Side-chain swaps in a nanobody directed at a DUF4180 domain-containing protein

The target was a DUF4180 domain-containing protein from Actinomycetes.

Target sequence: MHSRVLTLPVDGPVIAREADAIDVLGDAFAQEAELVAIPVERLDPEFFRLRSGLAGAVTQKFAQYGVQLAVVGDVSRWTAEPGPVADWVRESNQGRGLRFVADVAELDG

Starting nanobody, numbered sequentially along the chain: QVQLVESGGGLVQAGGSLRLSCAASGFTSSNYMDWWYRQAPGKEREWVAAISWDGSDTWYADSVKGRFTISRDNAKNTVYLQMNSLKPEDTAVYYCNVRVILGWGTYDNYWGQGTQVTVSA

Here is the predicted structure of the unmutated complex.
Amino acid sequence: MHSRVLTLPVDGPVIAREADAIDVLGDAFAQEAELVAIPVERLDPEFFRLRSGLAGAVTQKFAQYGVQLAVVGDVSRWTAEPGPVADWVRESNQGRGLRFVADVAELDG
Amino acid sequence: QVQLVESGGGLVQAGGSLRLSCAASGFTSSNYMDWWYRQAPGKEREWVAAISWDGSDTWYADSVKGRFTISRDNAKNTVYLQMNSLKPEDTAVYYCNVRVILGWGTYDNYWGQGTQVTVSA
């Protein structure tokens, strides 16, 4: 049951730095959410440039504080061709941490 | 064995201040964070504040922002909640909670027994 999911609205500040993840975690704590669903539109495109370190910084903070993270929406612009980002998305979905889903309804496992 | 002991509660007039303490012992992990919750009679428990292990990140519920400050002294393995400008609505049993993070969505969760805070009009 995923009754403790915080889904961020599509409209809002872009998550572009670690500090933005800290703010989102505060919202999760206020709602006692165990998972945060972030629309892909809320992520700076640097999130998908693995060398930028943004994805690592954000996911590490969520892991550090025990809150699961899902990216919601169409990520095909970054995964349409074989490569490190496509591998990363696939491998993430095979694990227990960061997930990529097309629609928030997919989190109702 | 993990143990949490809260202290510092009491009766105070509206506008007054109290400082709560949570002394922790028995932890074997450094990847944990401390939480304060409160529960008023007949109400659900609500989150108040949180602090990371090293004190670098702090969070507050909207109802207490600007009035409460969470801090920690790791030499004493103690977390504090400084409560200023207290209101009758802050009356509750305050609980210390520690989460030892084991992984994504997985943690051990420990609670203290609580300390009563009563704010009179």

All structures and binding outcomes described here were computed predictions, not measurements.

The first variant carried W104Y in CDR3, where the binder's tryptophan lay against target residues Thr59, Phe62, Ala63, Val67, Gln68, Arg96 and Gly97. The modelled interaction was essentially unchanged, and the starting design remained the reference, the best design so far. Tyrosine lost Thr59 and Phe62 but kept the rest and added Gly66, which may have compensated.

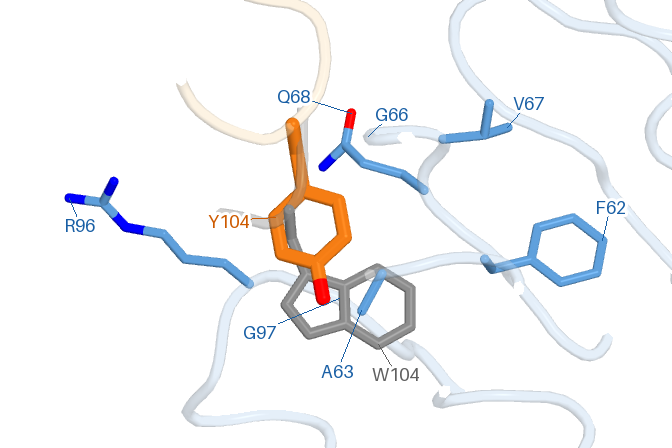
W104Y, with the old side chain gray, the new one orange, and target Phe62, Ala63, Gly66, Val67, Gln68, Arg96 and Gly97 blue. Here and below, any dashes link polar atoms that lie close in one sampled model; only those that persist from model to model count as bonds in the text.

G105E replaced the neighbouring CDR3 glycine, which grazed target Gly66 and Gln68. The modelled interaction became stronger, and this variant became the reference. Glu105 only brushed target Arg96, while binder Ala50 replaced Met33 against target Phe29. Charge attraction or a less flexible loop might have helped.

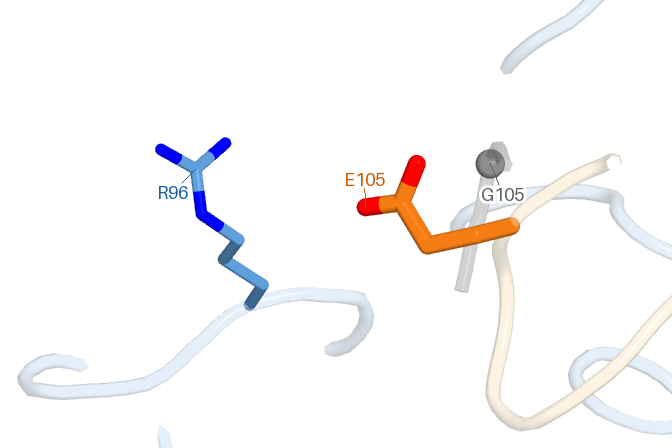
G105E beside target Arg96, with the old binder laid onto the new pose.

W104Y was then made alongside Glu105, where Trp104 touched target Thr59, Phe62, Ala63, Val67, Gln68, Leu69, Gly97 and Leu98. This time the modelled interaction was much weaker. Tyrosine gained Gly66 and Arg96 but missed Thr59, Phe62 and both leucines, suggesting that the larger indole now reached hydrophobic surface that a single ring could not.

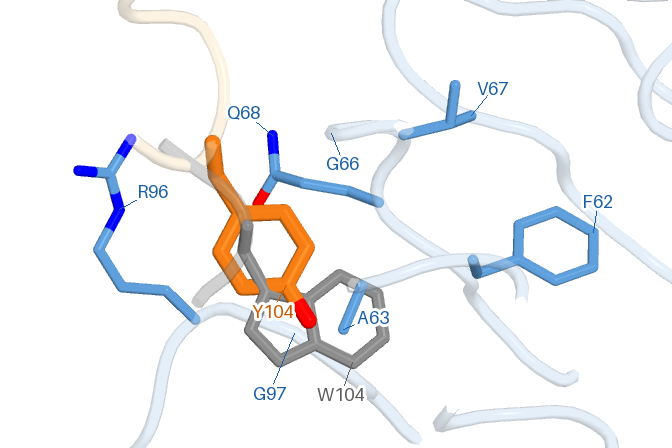
W104Y among target Phe62, Ala63, Gly66, Val67, Gln68, Arg96 and Gly97.

The next variant paired S52F, at a CDR2 serine resting on target Tyr65, with W104Y, at the tryptophan beside target Phe62. The pair weakened the modelled interaction. Phe52 touched target Gln64 and Tyr65, and binder Tyr107 hydrogen-bonded to the target's Gly66 backbone. These gains apparently did not offset the hydrophobic contacts that Tyr104 again lacked.

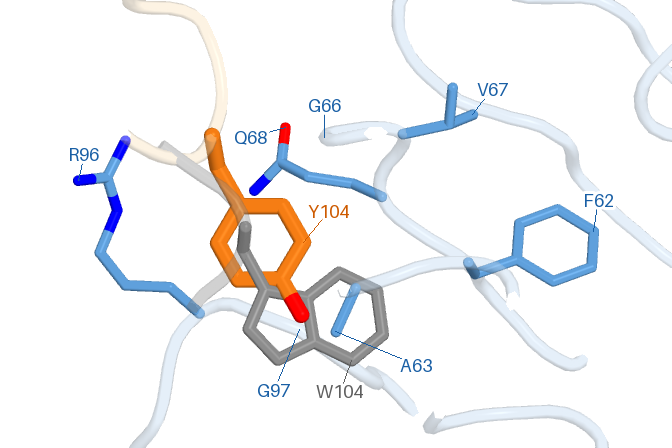
W104Y in the S52F variant, near target Phe62, Gly66 and Arg96.

I101Q altered a CDR3 isoleucine that sat against target Tyr65 and Gly66. A much weaker modelled interaction followed, and the binder could not be placed reliably. A polar amide was probably a poor substitute for a branched hydrocarbon next to the target's aromatic ring.

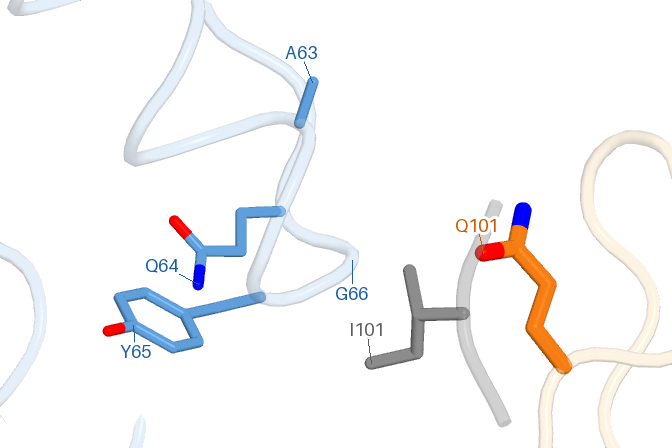
I101Q with target Ala63, Gln64, Tyr65 and Gly66.

S30I, at a CDR1 serine with no consistent target contact, was combined with W104Y in the patch around target Phe62. The modelled interaction got weaker. Ile30 found no partner, and Tyr104 lost the same hydrophobic contacts, though its backbone hydrogen-bonded to target Arg96. Binder Glu105 also approached target Glu34, a possible source of repulsion.

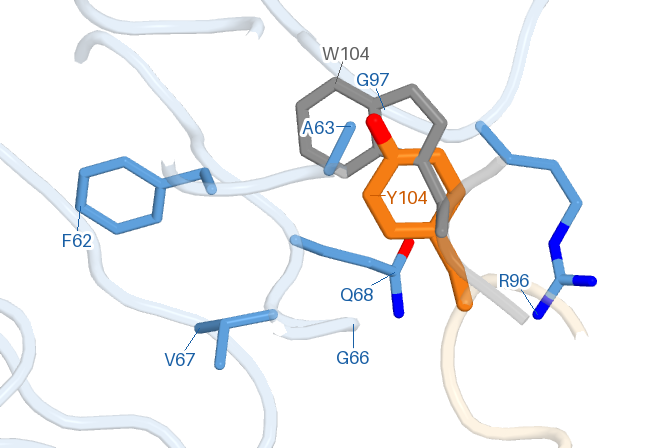
W104Y in the S30I variant, near target Phe62, Gln68 and Arg96.

M33F changed a CDR1 methionine in contact with target Tyr65. This weakened the modelled interaction greatly and left the binding arrangement uncertain. A flexible methionine may fit beside Tyr65 in a way that a rigid ring cannot.

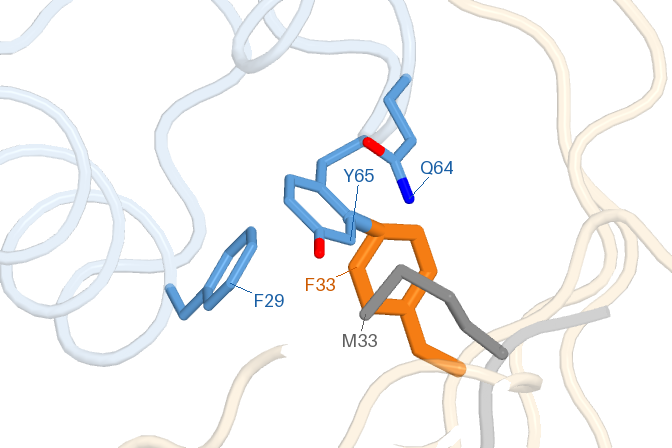
M33F with target Phe29, Gln64 and Tyr65.

In CDR2, S52R replaced the small serine lying against target Tyr65. The modelled interaction was far weaker, with no dependable placement of the binder. Arginine's length or its positive charge could have been responsible, particularly as target Lys61 lay in the same region.

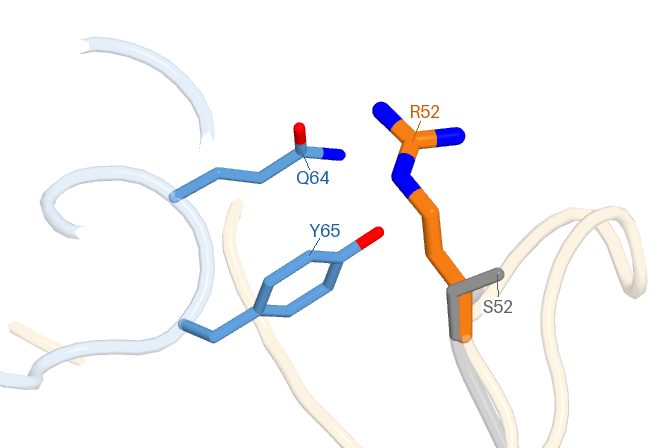
S52R laid onto the earlier design's pose, with target Gln64 and Tyr65.

E105M exchanged the CDR3 glutamate that skimmed target Arg96 for an uncharged chain. The result was a much weaker modelled interaction. Met105 made contact with target Glu34 and Gln68, while binder Ile101 lost target Gly66. These modest changes did not explain the size of the loss.

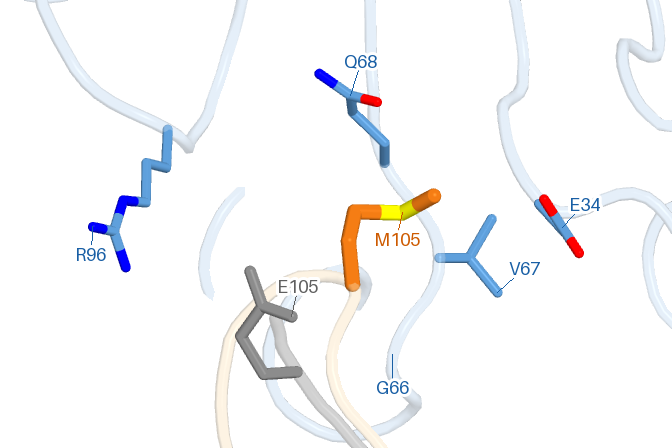
E105M with target Glu34, Gly66, Val67, Gln68 and Arg96.

M33F and W104Y were next made together, changing the binder residues beside target Tyr65 and Phe62, respectively. The modelled interaction weakened sharply. Phe33 touched target Phe29 and Tyr65, but binder Ile101 lost Tyr65, perhaps crowded out by the new ring. Tyr104 hydrogen-bonded to the target's Gly97 backbone yet covered less of its patch. Each swap had also been costly alone in this reference.

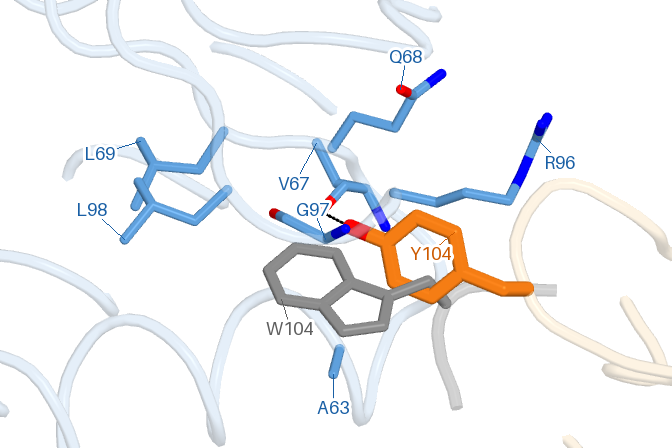
W104Y in the M33F variant, near target Ala63, Leu69, Gly97 and Leu98.

Another variant combined E105G, removing the glutamate near target Arg96, with Y107P, at a CDR3 tyrosine lacking any regular target contact. Together they made the modelled interaction much weaker. Gly105 stayed marginally in touch with Arg96, Pro107 had no stable partner, and binder Trp104 lost target Leu69. Both swaps alter backbone flexibility and might have reshaped the loop.

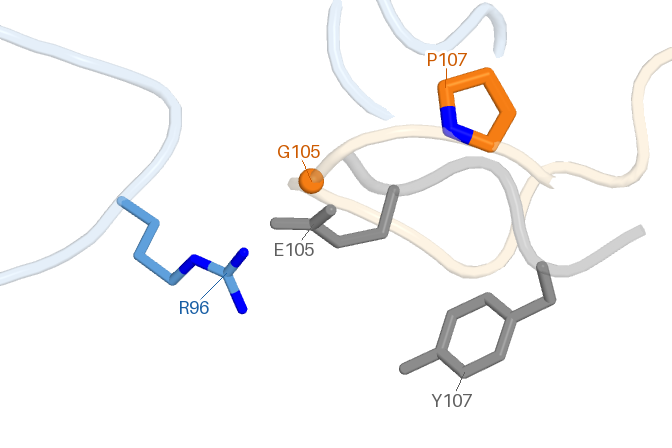
E105G and Y107P with target Arg96.

D57K reversed the charge of a CDR2 aspartate that formed a salt bridge with target Lys61 and both touched and hydrogen-bonded to target Tyr65. The modelled interaction became far weaker, and no trustworthy complex emerged. Lysine would be expected to repel Lys61, and it cannot accept a hydrogen bond from Tyr65.

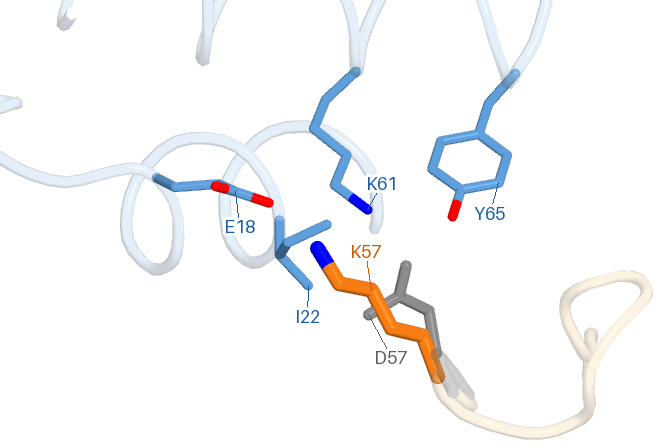
D57K laid onto the earlier design's pose, with target Glu18, Ile22, Lys61 and Tyr65.

D57Y changed the same aspartate and came with W59Y, also in CDR2. Trp59 had hydrogen-bonded to the backbone of target Ile22 and covered Ile22, Leu25, Gly26, Phe29 and Tyr65. The modelled interaction was greatly weakened, and the binder's position was unresolved. Added bulk at 57, loss of the broad indole at 59, or both could account for this.

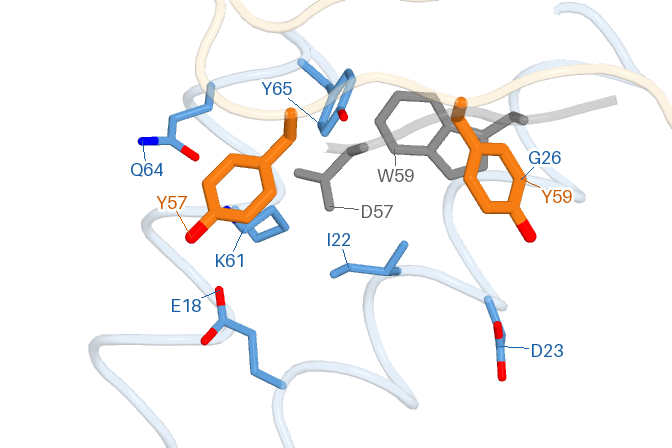
D57Y and W59Y near target Ile22, Gly26, Lys61 and Tyr65.

A50M lengthened a CDR2 alanine that abutted target Phe29. The modelled interaction turned out much weaker, without a reliable binding geometry. Binder Trp35, Trp47 and Trp59 already surrounded Phe29, so there was probably little room for methionine.

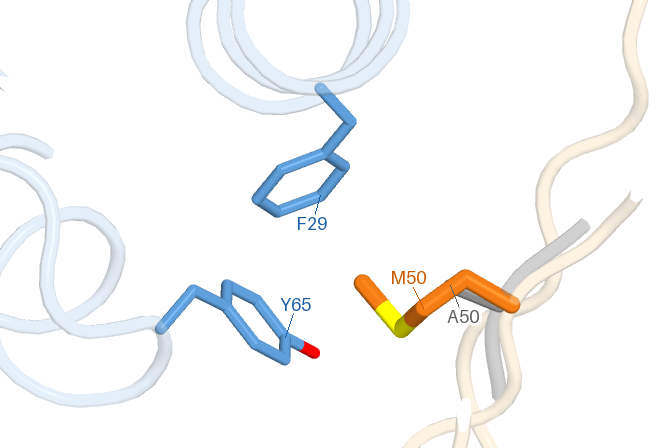
A50M with target Phe29 and Tyr65.

W35F, at a CDR1 tryptophan touching target Phe29, was paired with D57N, at the aspartate bonded to target Lys61 and Tyr65. The modelled interaction grew stronger, and both swaps joined Glu105 in the reference. Phe35 still met Phe29, while Asn57 gave up the salt bridge, kept the Tyr65 hydrogen bond and reached target Ile22. Binder Met33 regained Phe29, and Trp104 traded packing against target Val67 and Leu69 for a backbone-to-backbone hydrogen bond with Val67. The binder may have settled more comfortably, but neither swap could be credited alone.

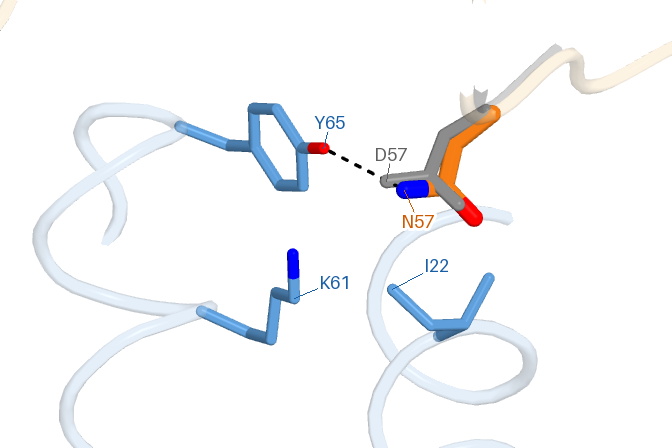
D57N with target Ile22, Lys61 and Tyr65.

E105Y replaced the CDR3 glutamate, which now lightly touched target Gly66 and Gln68. The swap weakened the modelled interaction. Tyr105 spread over target Phe62, Ala63, Val67, Gln68, Arg96 and Gly97, while binder Trp104 lost Phe62 and its Val67 hydrogen bond. The new ring appeared to compete with the tryptophan for the same site.

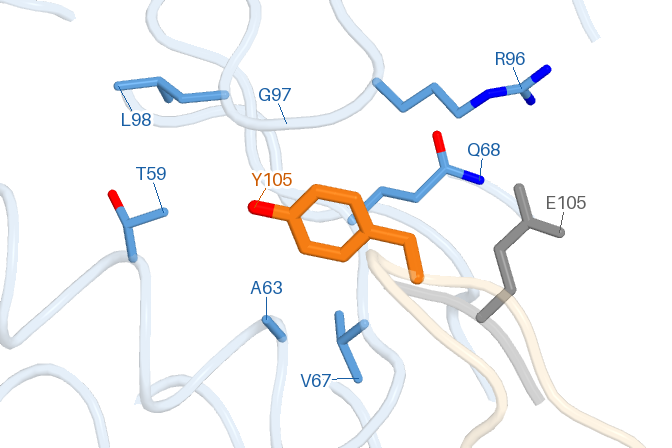
E105Y near target Ala63, Val67, Gln68, Arg96 and Gly97.

M33Y was made at the CDR1 methionine, by now in contact with both target Phe29 and Tyr65. The modelled interaction was much weaker, and no credible placement was found. As with phenylalanine, an aromatic ring seemed too bulky or rigid for this space.

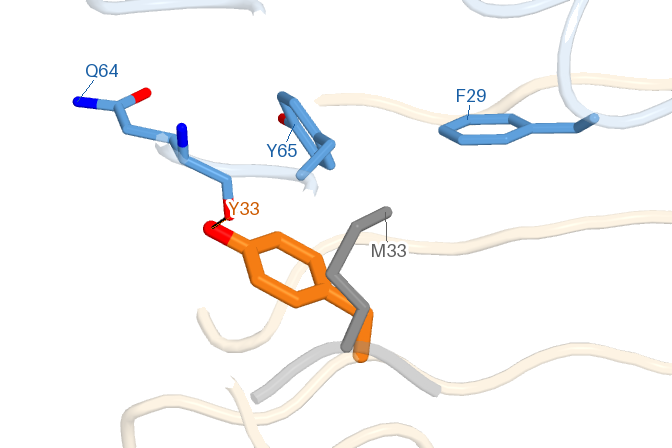
M33Y with target Phe29, Gln64 and Tyr65.

E105I put a branched hydrophobic residue in place of the glutamate bordering target Gly66 and Gln68. The modelled interaction held about level, so the reference kept Glu105. Ile105 rested on Gln68, and binder Trp104 gained a backbone hydrogen bond with target Ala63. Negative charge thus seemed dispensable in this background, perhaps because isoleucine also left Trp104 well seated.

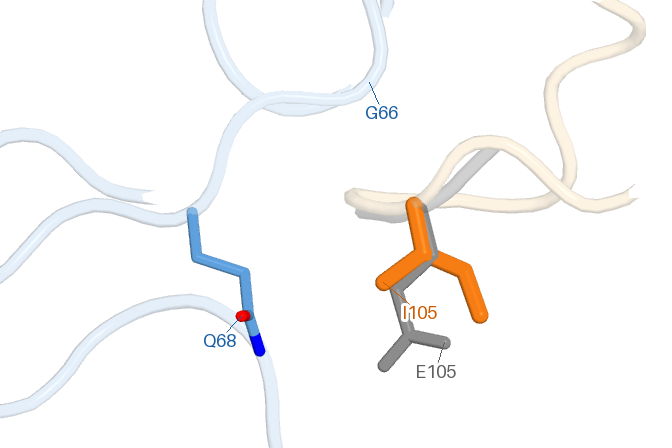
E105I with target Gly66 and Gln68.

W53E replaced a CDR2 tryptophan that made only glancing contact with target Gln64. It strengthened the modelled interaction and was carried into the reference. Glu53 had no persistent target partner. Binder Ile101 gained target Gln64, while binder Tyr37 and Ala50 lost target Glu32 and Phe29, respectively. Removing a bulky peripheral ring may have let its neighbours adjust, but the contacts gave no clear explanation.

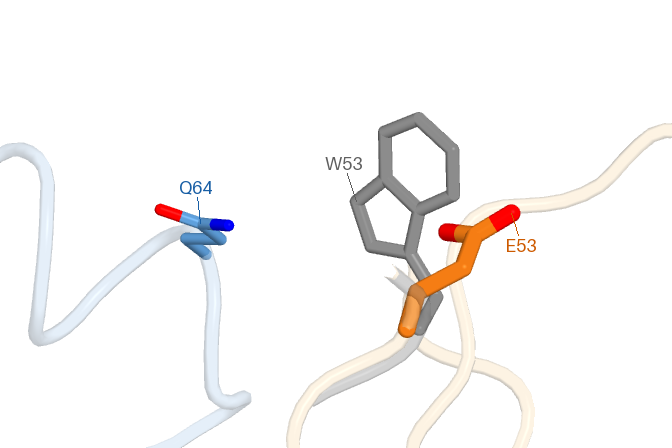
W53E with target Gln64.

The best design overall carried W35F, W53E, D57N and G105E. Its interface was confidently predicted, and its modelled interaction was much stronger than that of the starting nanobody.

Final sequence: QVQLVESGGGLVQAGGSLRLSCAASGFTSSNYMDFWYRQAPGKEREWVAAISEDGSNTWYADSVKGRFTISRDNAKNTVYLQMNSLKPEDTAVYYCNVRVILGWETYDNYWGQGTQVTVSA

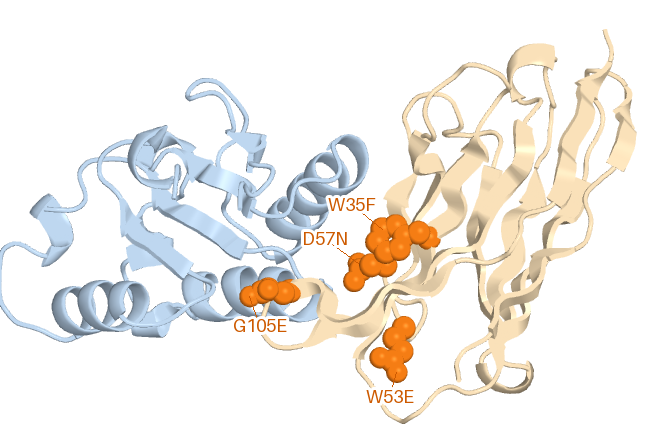
The final complex, with the target pale blue, the binder pale orange and the side chains that differ from the start as orange spheres.

Overall, the predictions favored a binder that enclosed target Phe29 and Tyr65 with closely fitting, mostly hydrophobic side chains. These were a flexible Met33, aromatic Phe35, Trp47 and Trp59, and an aliphatic Ile101, with small residues at 50 and 52. Binder position 57 suited a compact hydrogen-bond partner for Tyr65 and did not require a salt bridge. Once Glu105 was present, the patch around target Phe62 and Leu98 called for tryptophan over tyrosine at 104.

At the edges, the predictions favored glutamate over tryptophan at binder position 53, and glutamate at 105, where isoleucine did about as well. In the final model, binder Glu105 and Arg45 formed salt bridges with target Arg96 and Glu32, respectively, and binder Asn31 hydrogen-bonded to the target's Gln64 backbone. Asn31, Arg45 and Trp47 were never varied, and Trp59 was never varied alone. The binder changes predicted to be worth avoiding were rings at 33, extra bulk at 50, positive charge at 52 or 57, a polar amide at 101, and methionine or tyrosine at 105.